The target is a gamma-glutamylcyclotransferase family protein from Synechococcales. Its site for this nanobody combines strands, loops and a short helical stretch, mixing nonpolar side chains with charged ones.

Target sequence: MATSFEQIFVYGSLKSGRSAHHLLAGAQRQSDGWLDGVRMGRFEGYPMLWSGDQAIDGEVYRVDPALMAQLDAYEGVPNDYIRLQRQLRDGRQVWVYMHPSAGL

Starting nanobody: QVQLVESGGGLVQAGGSLRLSCAASGSISSINSLGWYRQAPGKQRELVAVIISTGRTGYADSVEGRSTISSDNAKNTVYLQLSSLKPEDTAVYYCNALNRNAENILEATAYWGQGTQVTVSS

Computed backbone of the complex, before any changes:
Amino acid sequence: MATSFEQIFVYGSLKSGRSAHHLLAGAQRQSDGWLDGVRMGRFEGYPMLWSGDQAIDGEVYRVDPALMAQLDAYEGVPNDYIRLQRQLRDGRQVWVYMHPSAGL
Amino acid sequence: QVQLVESGGGLVQAGGSLRLSCAASGSISSINSLGWYRQAPGKQRELVAVIISTGRTGYADSVEGRSTISSDNAKNTVYLQLSSLKPEDTAVYYCNALNRNAENILEATAYWGQGTQVTVSS
């Protein structure tokens, strides 16, 4: 039975060298990627993506279900952020933490 | 249903300030966030600012430092104070409310006002 891994795209405090990166300890970093159809903003001073006409680069990590649950708690899902599945420019399917209005 | 009534738009000189108001009424008990979007001619509607039910706020980078969203929960009214206005801020500004389904967070209903024109002249 294969372990169920997902990929997460990070663009803010979870990035390498940023304040929450330690939450990704043990997760395997994948190739960086580009996410189209977004616009950067701030929520309580932290980066937050909305839907838009810009692109942003970010880091991709392979995560298991337990780590995903920890990240959801850290991101305050669903009140502060929601997690949506998006396709990167290179075709990879990833999870992205975005503003709750995204995907509407 | 939910009704949103915007006010406070108008013509203002570059560098000036304007306060927009949005009063929410109707079936508002399940509204999770209130906010402001804007749409300039030929452009996509874009987020300006949002305030969620806990009082936390978010802003698009284009208005960070030049805008303040606030709420009066007793009146179910949200305000957007815009300052240091630029001609590129010219747009129709729309009030928005979200009712997100707690049992399925990918399901949400968005409510929109009719919009208020803000025109910034140089």
């Amino acid at each position: 039975m294969a372990t169920s891994f997902e990929q997460i795209f990070v663009y803010g405090s979870l990035k390498s060298g940023r304040s929450a990166h330690h939450l990704l300890a043990g997760a395997q970093r994948q190739s960086d990627g580009w996410l189209d159809g977004v616009r950067m903003g701030r929520f309580e001073g932290y980066p937050m993506l909305w839907s838009g006409d810009q692109a942003i680069d970010g880091e991709v990590y392979r995560v298991d279900p337990a780590l995903m649950a920890q990240l959801d708690a850290y991101e305050g899902v669903p009140n502060d952020y929601i997690r949506l599945q998006r396709q990167l420019r290179d075709g990879r399917q990833v999870w992205v933490y975005m503003h709750p209005s995204a995907g509407l | 249903q939910v009704q949103l009534v915007e006010s406070g738009g108008g013509l203002v000189q570059a560098g000036g300030s304007l306060r927009l108001s949005c009063a929410a009424s109707g079936s508002i008990s399940s509204i999770n966030s209130l906010g402001w979007y804007r749409q300039a001619p030929g452009k996509q509607r874009e987020l300006v600012a949002v305030i969620i039910s806990t009082g936390r706020t978010g802003y698009a980078d284009s208005v960070e430092g030049r805008s303040t969203i606030s709420s009066d929960n007793a009146k179910n009214t949200v305000y957007l104070q815009l300052s240091s206005l630029k001609p590129e801020d010219t747009a129709v500004y729309y009030c928005n409310a979200l009712n997100r389904n707690a049992e399925n967070i990918l399901e949400a209903t968005a409510y929109w006002g009719q919009g208020t024109q803000v025109t910034v002249s140089s």

Numbering runs sequentially along each chain, not by an antibody scheme. The binder's CDR2 pairs its backbone with target Arg42 and Glu44, while CDR3 reaches target Pro78, Ile82 and the stretch from Pro100 to Leu104. Nothing here is measured: all structures and outcomes are computed predictions. Each variant is made from the best design so far, called the parent sequence, and all substitutions are in the binder.

The first variant combines Leu106→Phe and Ala108→His in CDR3, where the leucine only grazes target Leu84 and the alanine rests on Leu104. For this pair, predicted binding is higher, and the variant becomes the parent sequence. Phe106 lies against target Val77, Ile82 and Arg83, His108 meets target Pro100, and binder Arg100 shifts its hydrogen bond to target Asn79. The larger rings probably cover surface that the old side chains cannot reach.

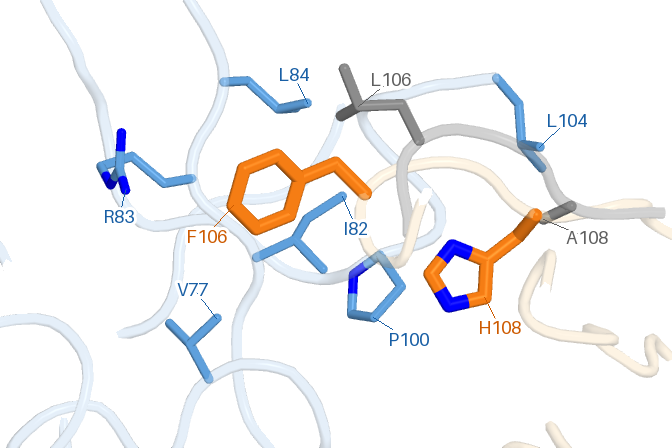
Leu106→Phe and Ala108→His, with old side chains gray, new ones orange, and target residues including Val77, Ile82, Arg83 and Pro100 blue. Each close-up shows one of several predicted models, with close polar atoms joined by dashes; the description keeps to bonds found in a majority of the models.

Ile52→His and Leu98→Tyr replace an isoleucine touching target Phe43 and Asp80 and a leucine touching target Pro100 and Ser101. Carrying both, the binder forms a weaker predicted interaction than the parent sequence. His52 gains hydrogen bonds to target His99 and the Asn79 backbone, while Tyr98 trades target Ser101 for His99. The new bonds may not repay the cost of burying polar groups and fitting bulkier rings.

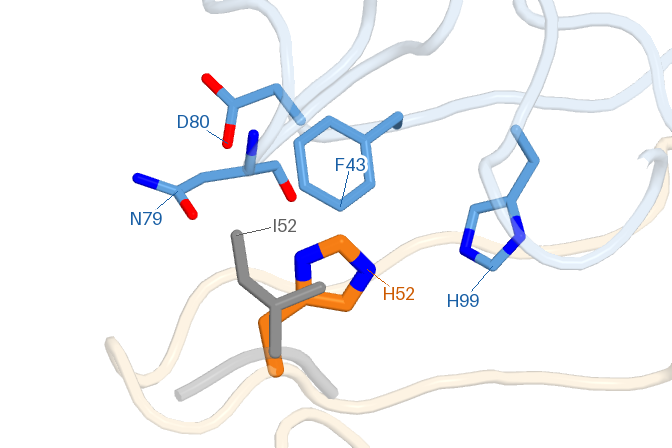
Ile52→His with target Phe43, Asn79, Asp80 and His99.

Gly58→Thr and Tyr59→Phe alter CDR2, where the glycine skims target Arg42, Phe43 and Trp50 and the tyrosine pairs its backbone with Arg42. Against the parent sequence, computed binding is judged far worse. No reliable binding arrangement emerges, so new contacts are unknown, but a side chain at 58 may crowd the paired backbones.

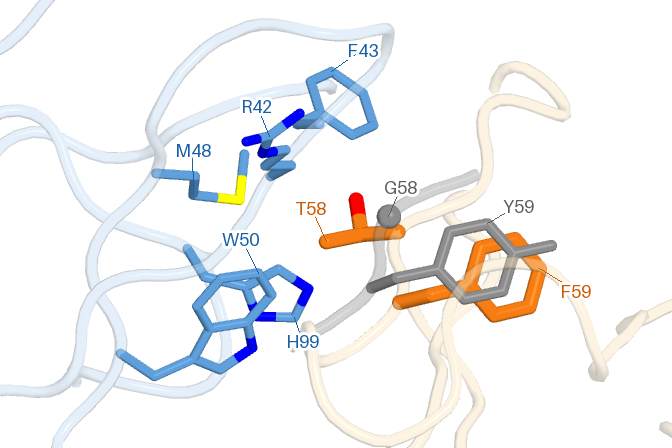
Gly58→Thr and Tyr59→Phe with target Arg42, Phe43 and Trp50.

Thr57→Leu and Tyr59→Glu change the residues whose backbones pair with target Glu44 and Arg42; the threonine also bonds to Glu44 through its side chain. Once both are made, the modelled interaction is severely undermined. The backbone bonds survive, but the side-chain bond goes, and binder Glu64 leaves target Arg42. A nonpolar group beside Glu44, or extra negative charge near the binder's own acidic residues, could be responsible.

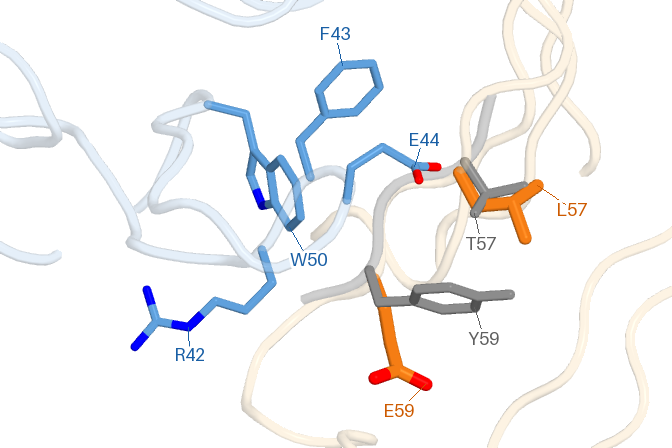
Thr57→Leu and Tyr59→Glu with target Arg42, Phe43, Glu44 and Trp50.

Leu98→Tyr is next paired with Ile105→Leu. The original leucine contacts target Pro100 and Ser101, and the isoleucine contacts Pro78. For this combination, predicted binding is much lower, and the binder cannot be placed with confidence. Both variants containing Tyr98 lose ground, suggesting that the ring fits poorly, although neither isolates it.

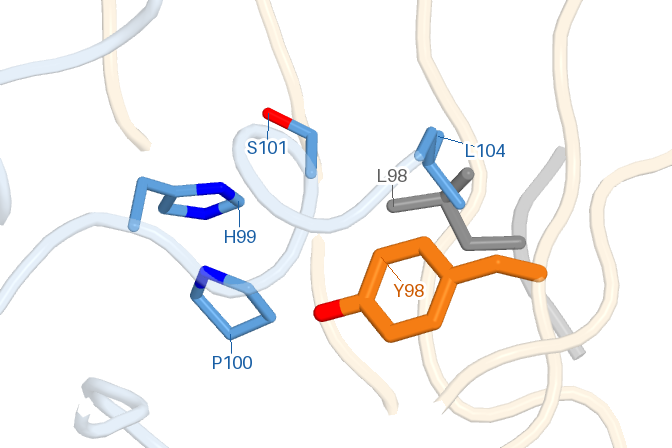
Leu98→Tyr with target His99, Pro100, Ser101 and Leu104.

Arg56→Thr and Gly58→Ser replace an arginine that lies along target Phe43 and Glu44 and forms a salt bridge with Asp80, together with the glycine near target Trp50. With these substitutions, the predicted interaction is far weaker than that of the parent sequence. The binding geometry is uncertain; loss of the positive charge and crowding at 58 are both plausible causes.

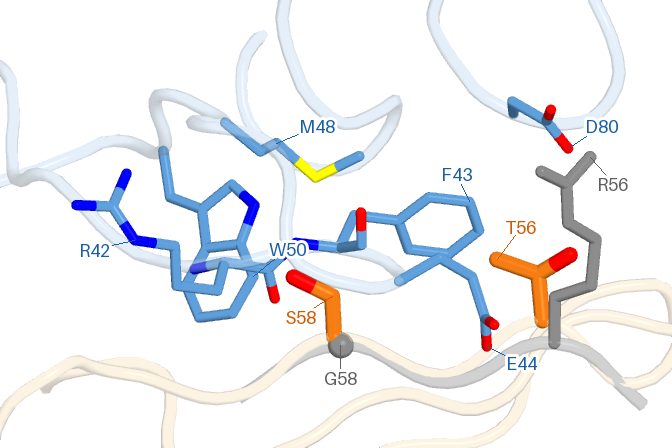
Arg56→Thr and Gly58→Ser laid onto the parent sequence's pose, with target Phe43, Glu44, Trp50 and Asp80.

Val50→Gln and His108→Phe change residues resting on target His99 and Pro100, respectively. Compared with the parent sequence, this variant is predicted to bind worse. Gln50 adds a hydrogen bond to target His99 and Phe108 reaches target Ile82, but binder Ile52 and Ala110 lose touch with target Asp80 and Leu104. The local gains may come at the expense of the surrounding fit.

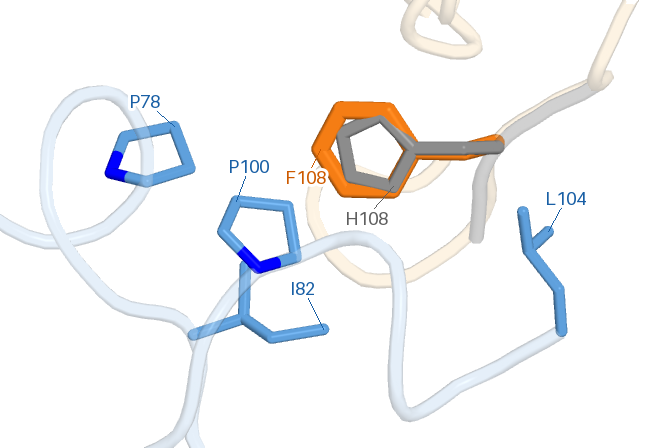
His108→Phe with target Pro78, Ile82, Pro100 and Leu104.

Gly58→Ala adds a methyl group near target Arg42, Phe43 and Trp50, while His108→Ile replaces the ring on target Pro100. Once they are introduced, the computed interaction is greatly weakened, and no dependable complex results. Even a methyl group may be too much at 58, though Ile108 could share the blame.

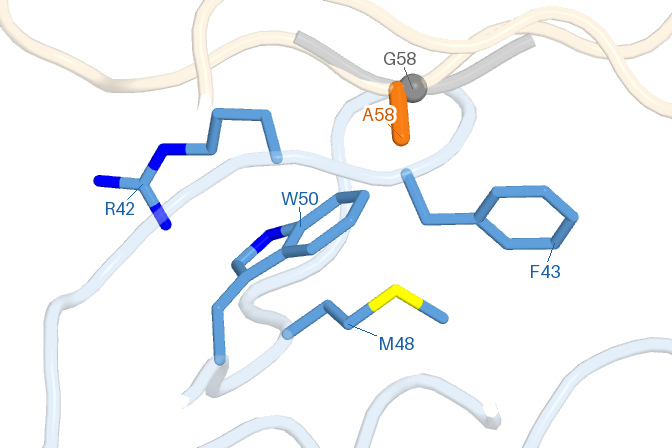
Gly58→Ala with target Arg42, Phe43, Met48 and Trp50.

Arg56→Gly and Thr57→Val replace the side chains bonded to target Asp80 and Glu44. For this variant, expected binding is lower. Gly56 makes no salt bridge and hardly reaches target Phe43 and Glu44, while Val57 keeps only the bonds made by its backbone. The loss of the long, charged side chain offers a likely explanation, and the missing hydroxyl may contribute.

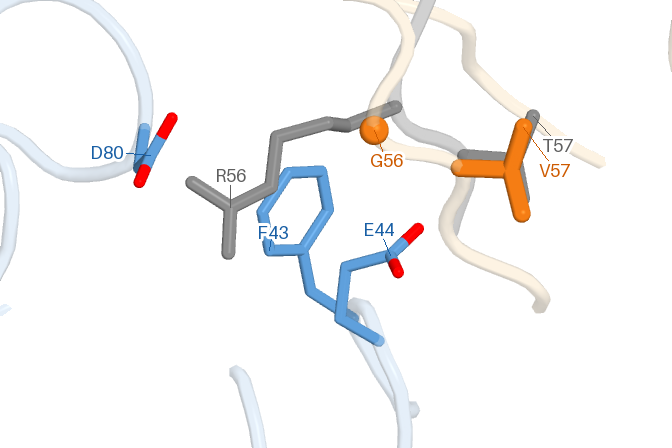
Arg56→Gly and Thr57→Val with target Phe43, Glu44 and Asp80.

Phe106→Leu and His108→Pro replace one ring on target Val77, Ile82 and Arg83 and another on Pro100. Carrying them, the binder has a weaker modelled interaction than the parent sequence. Leu106 again merely brushes target Leu84, Pro108 finds no lasting partner, and binder Arg100 returns to its starting contacts. This reversal supports the idea that the aromatic pair supplies useful packing.

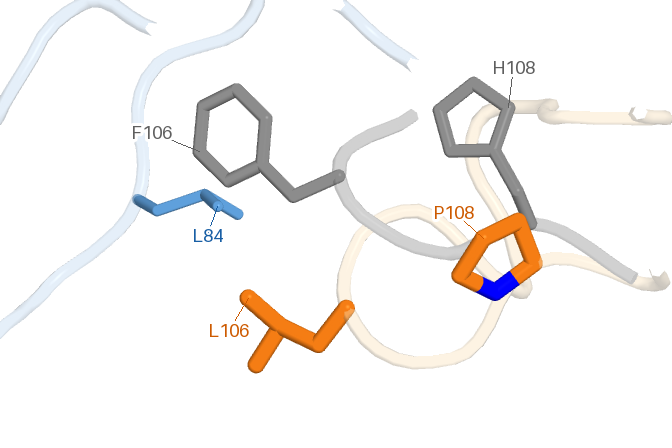
Phe106→Leu and His108→Pro with target Leu84, the old binder laid onto the new pose.

Val50→Thr places a hydroxyl in the side chain touching target His99, and Gly58→Ile adds a branched group near target Trp50. Set against the parent sequence, predicted binding is far worse, with no trustworthy placement of the binder. Threonine, serine, alanine and isoleucine at 58 all accompany this result. Each comes with a second substitution, but the pattern suggests room only for glycine.

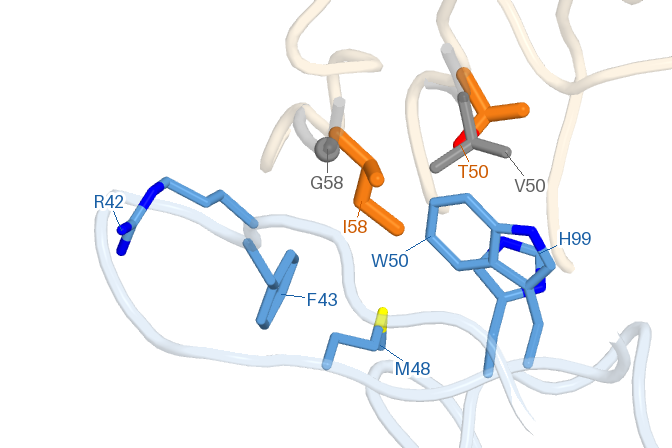
Val50→Thr and Gly58→Ile with target Arg42, Phe43, Trp50 and His99.

Arg100→Asp and Ile105→Leu change two residues touching target Pro78; the arginine also hydrogen-bonds to Asn79. Once both are in place, the predicted interaction is undermined. Leu105 still meets the proline, but Asp100 has no persistent contact. A short, acidic side chain may be ill suited to a target loop that carries Asp80.

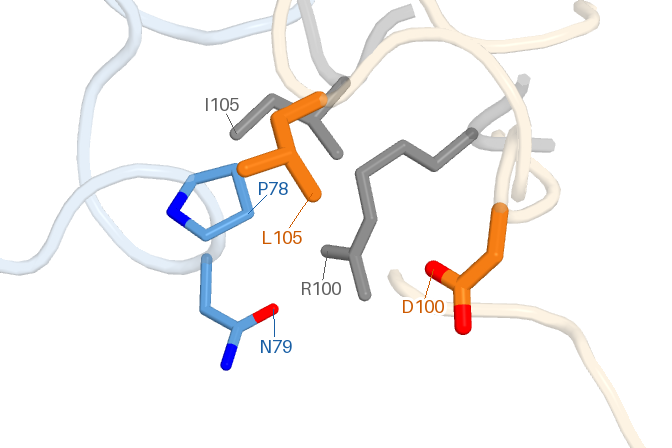
Arg100→Asp and Ile105→Leu with target Pro78 and Asn79.

Ile52→Thr and Arg56→Lys alter two residues that both meet target Phe43 and Asp80. For this pair, computed binding is higher, and both substitutions enter the parent sequence. Thr52 retains only the phenylalanine contact, while Lys56 keeps the salt bridge and fits against target Asp80 as well as Phe43 and Glu44. The smaller threonine may let the lysine settle closer to its acidic partner.

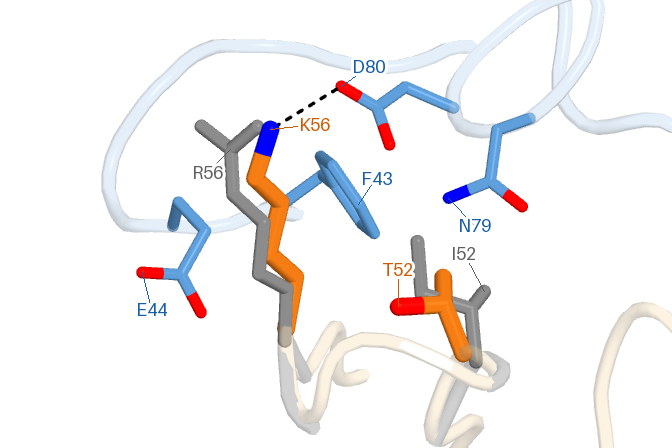
Ile52→Thr and Arg56→Lys with target Phe43, Glu44, Asn79 and Asp80.

Tyr59→Ala and Leu98→Asn change the tyrosine paired with target Arg42 and the leucine that now spans target Pro100, Ser101 and Leu104. The resulting binder forms a far weaker predicted interaction than the parent sequence. Ala59 preserves the backbone bond, but Asn98 keeps only target Ser101, and binder Phe106 loses target Ile82. Reduced nonpolar packing at 98 seems the likelier cause.

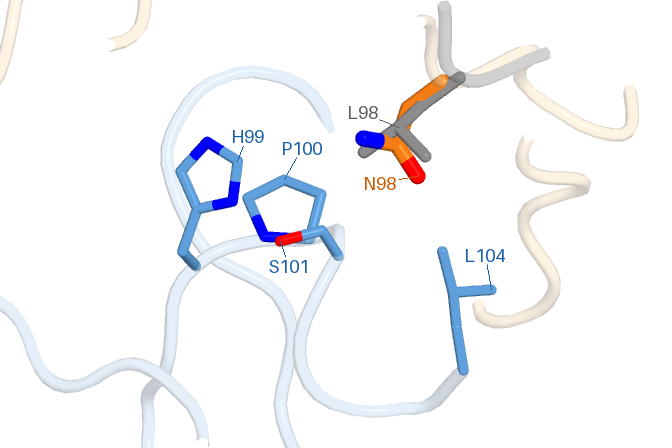
Leu98→Asn with target His99, Pro100, Ser101 and Leu104.

Glu107→Arg reverses the charge of a residue with no stable target contact, and Ala110→Gly removes a methyl group resting on target Leu104. Modelled binding is judged better, so this variant becomes the parent sequence. Arg107 lies against target Gly103 and hydrogen-bonds to its backbone, while Gly110 scarcely touches the leucine. Binder Asn32 and His108 gain bonds to the backbones of target Asn79 and Pro78. These additions appear to outweigh the packing lost by binder Arg100 on target Pro78 and by Phe106 on target Ile82.

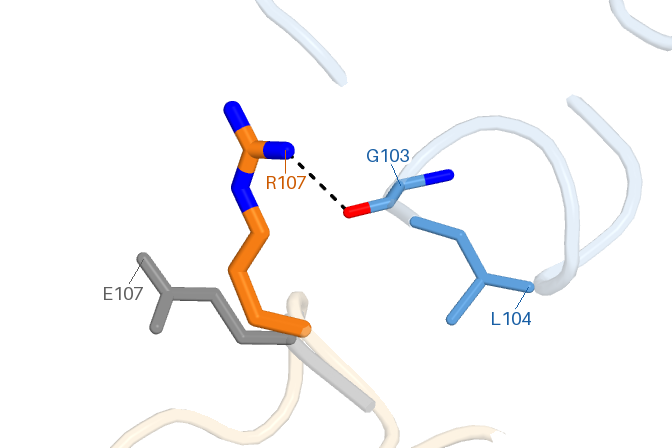
Glu107→Arg with target Gly103 and Leu104.

Arg100→Trp and Phe106→Trp replace the arginine bonded to target Asn79 and the ring on target Val77 and Arg83. Once the tryptophans are introduced, the predicted interaction is weakened. Trp100 covers target Pro78 and Asn79 without the hydrogen bond, and Trp106 retains only target Arg83. The larger ring at 106 may fit its patch less closely.

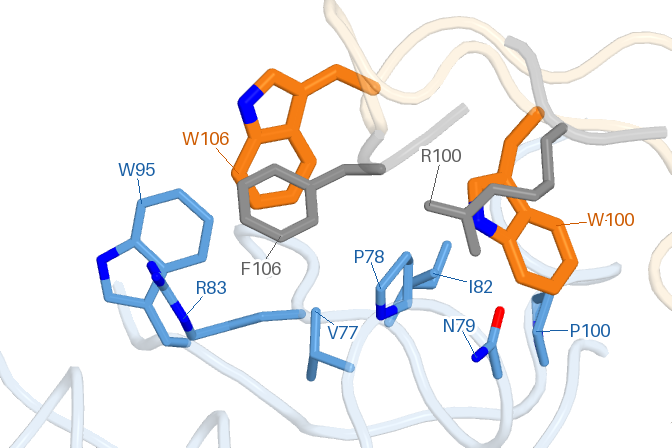
Arg100→Trp and Phe106→Trp with target Val77, Pro78, Asn79 and Arg83.

Asn99→Arg and Arg100→Leu change an asparagine with no regular target partner and the arginine bonded to target Asn79. For these substitutions, predicted binding is about steady, and the parent sequence is retained. Arg99 remains unengaged, Leu100 rests on target Pro78, and binder Asn32 gains another bond to target Asn79, while binder Arg107 and His108 lose some packing. The gains and losses apparently cancel.

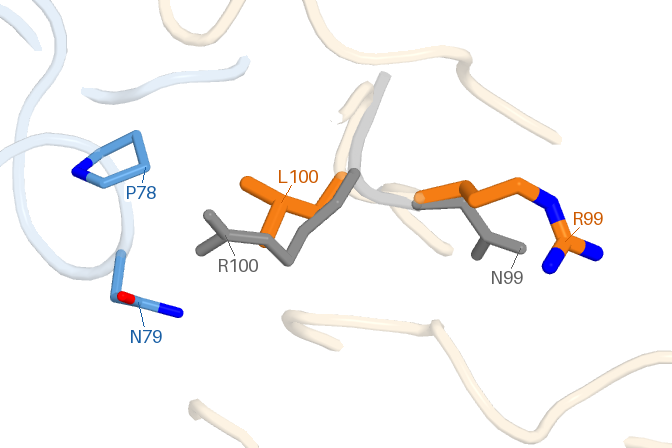
Asn99→Arg and Arg100→Leu with target Pro78 and Asn79.

Thr57→Gln and Tyr59→Ala revisit the residues paired with target Glu44 and Arg42. Carrying both, the binder forms a predicted interaction that roughly matches that of the parent sequence, which stays unchanged. The threonine's side-chain bond disappears, but the backbone bonds hold, and binder Asp61 adds one with target Met40. This segment seems to depend more on its backbone than on either original side chain.

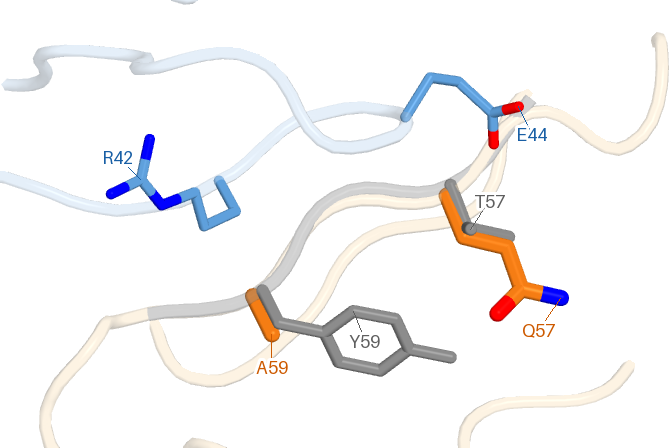
Thr57→Gln and Tyr59→Ala with target Arg42 and Glu44.

The best design overall carries Ile52→Thr, Arg56→Lys, Leu106→Phe, Glu107→Arg, Ala108→His and Ala110→Gly. It is predicted to bind far better than the starting nanobody, with moderate confidence in the modelled interface.

Final sequence: QVQLVESGGGLVQAGGSLRLSCAASGSISSINSLGWYRQAPGKQRELVAVITSTGKTGYADSVEGRSTISSDNAKNTVYLQLSSLKPEDTAVYYCNALNRNAENIFRHTGYWGQGTQVTVSS

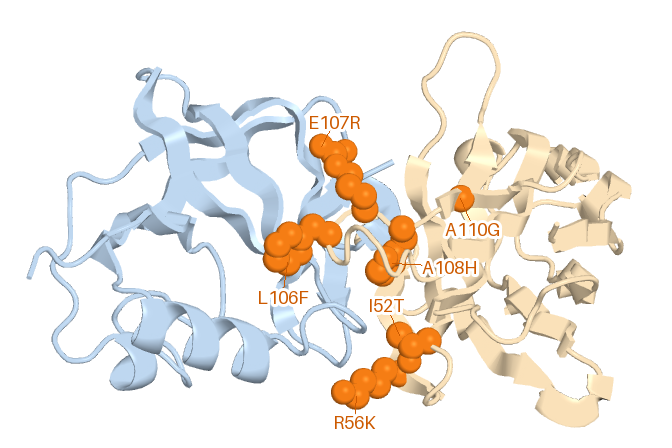
The final complex, with the target pale blue, the binder pale orange, and side chains that differ from the start as orange spheres.

The predictions favor a binder whose CDR2 backbone, at 57 and 59, pairs with target Glu44 and Arg42, with glycine at 58 and probably a polar residue at 57. They favor a long, positive side chain at 56 for target Asp80, best as lysine alongside Thr52, and retain valine at 50 against target His99. In CDR3 they favor leucine at 98 over target Pro100, Ser101 and Leu104, isoleucine at 105 on target Pro78, and the ring pair Phe106 and His108. Arg107, introduced with Gly110, joins binder Asn32 and His108 in hydrogen-bonding to the target backbone.

The choices to avoid, inferred throughout from paired substitutions, are any side chain at 58, loss of the charge at 56, tyrosine or asparagine at 98, acidic residues at 59 or 100, and tryptophans at 100 and 106 together. Extra bulk or an extra hydrogen bond appears useful only when the rest of the interface can accommodate it.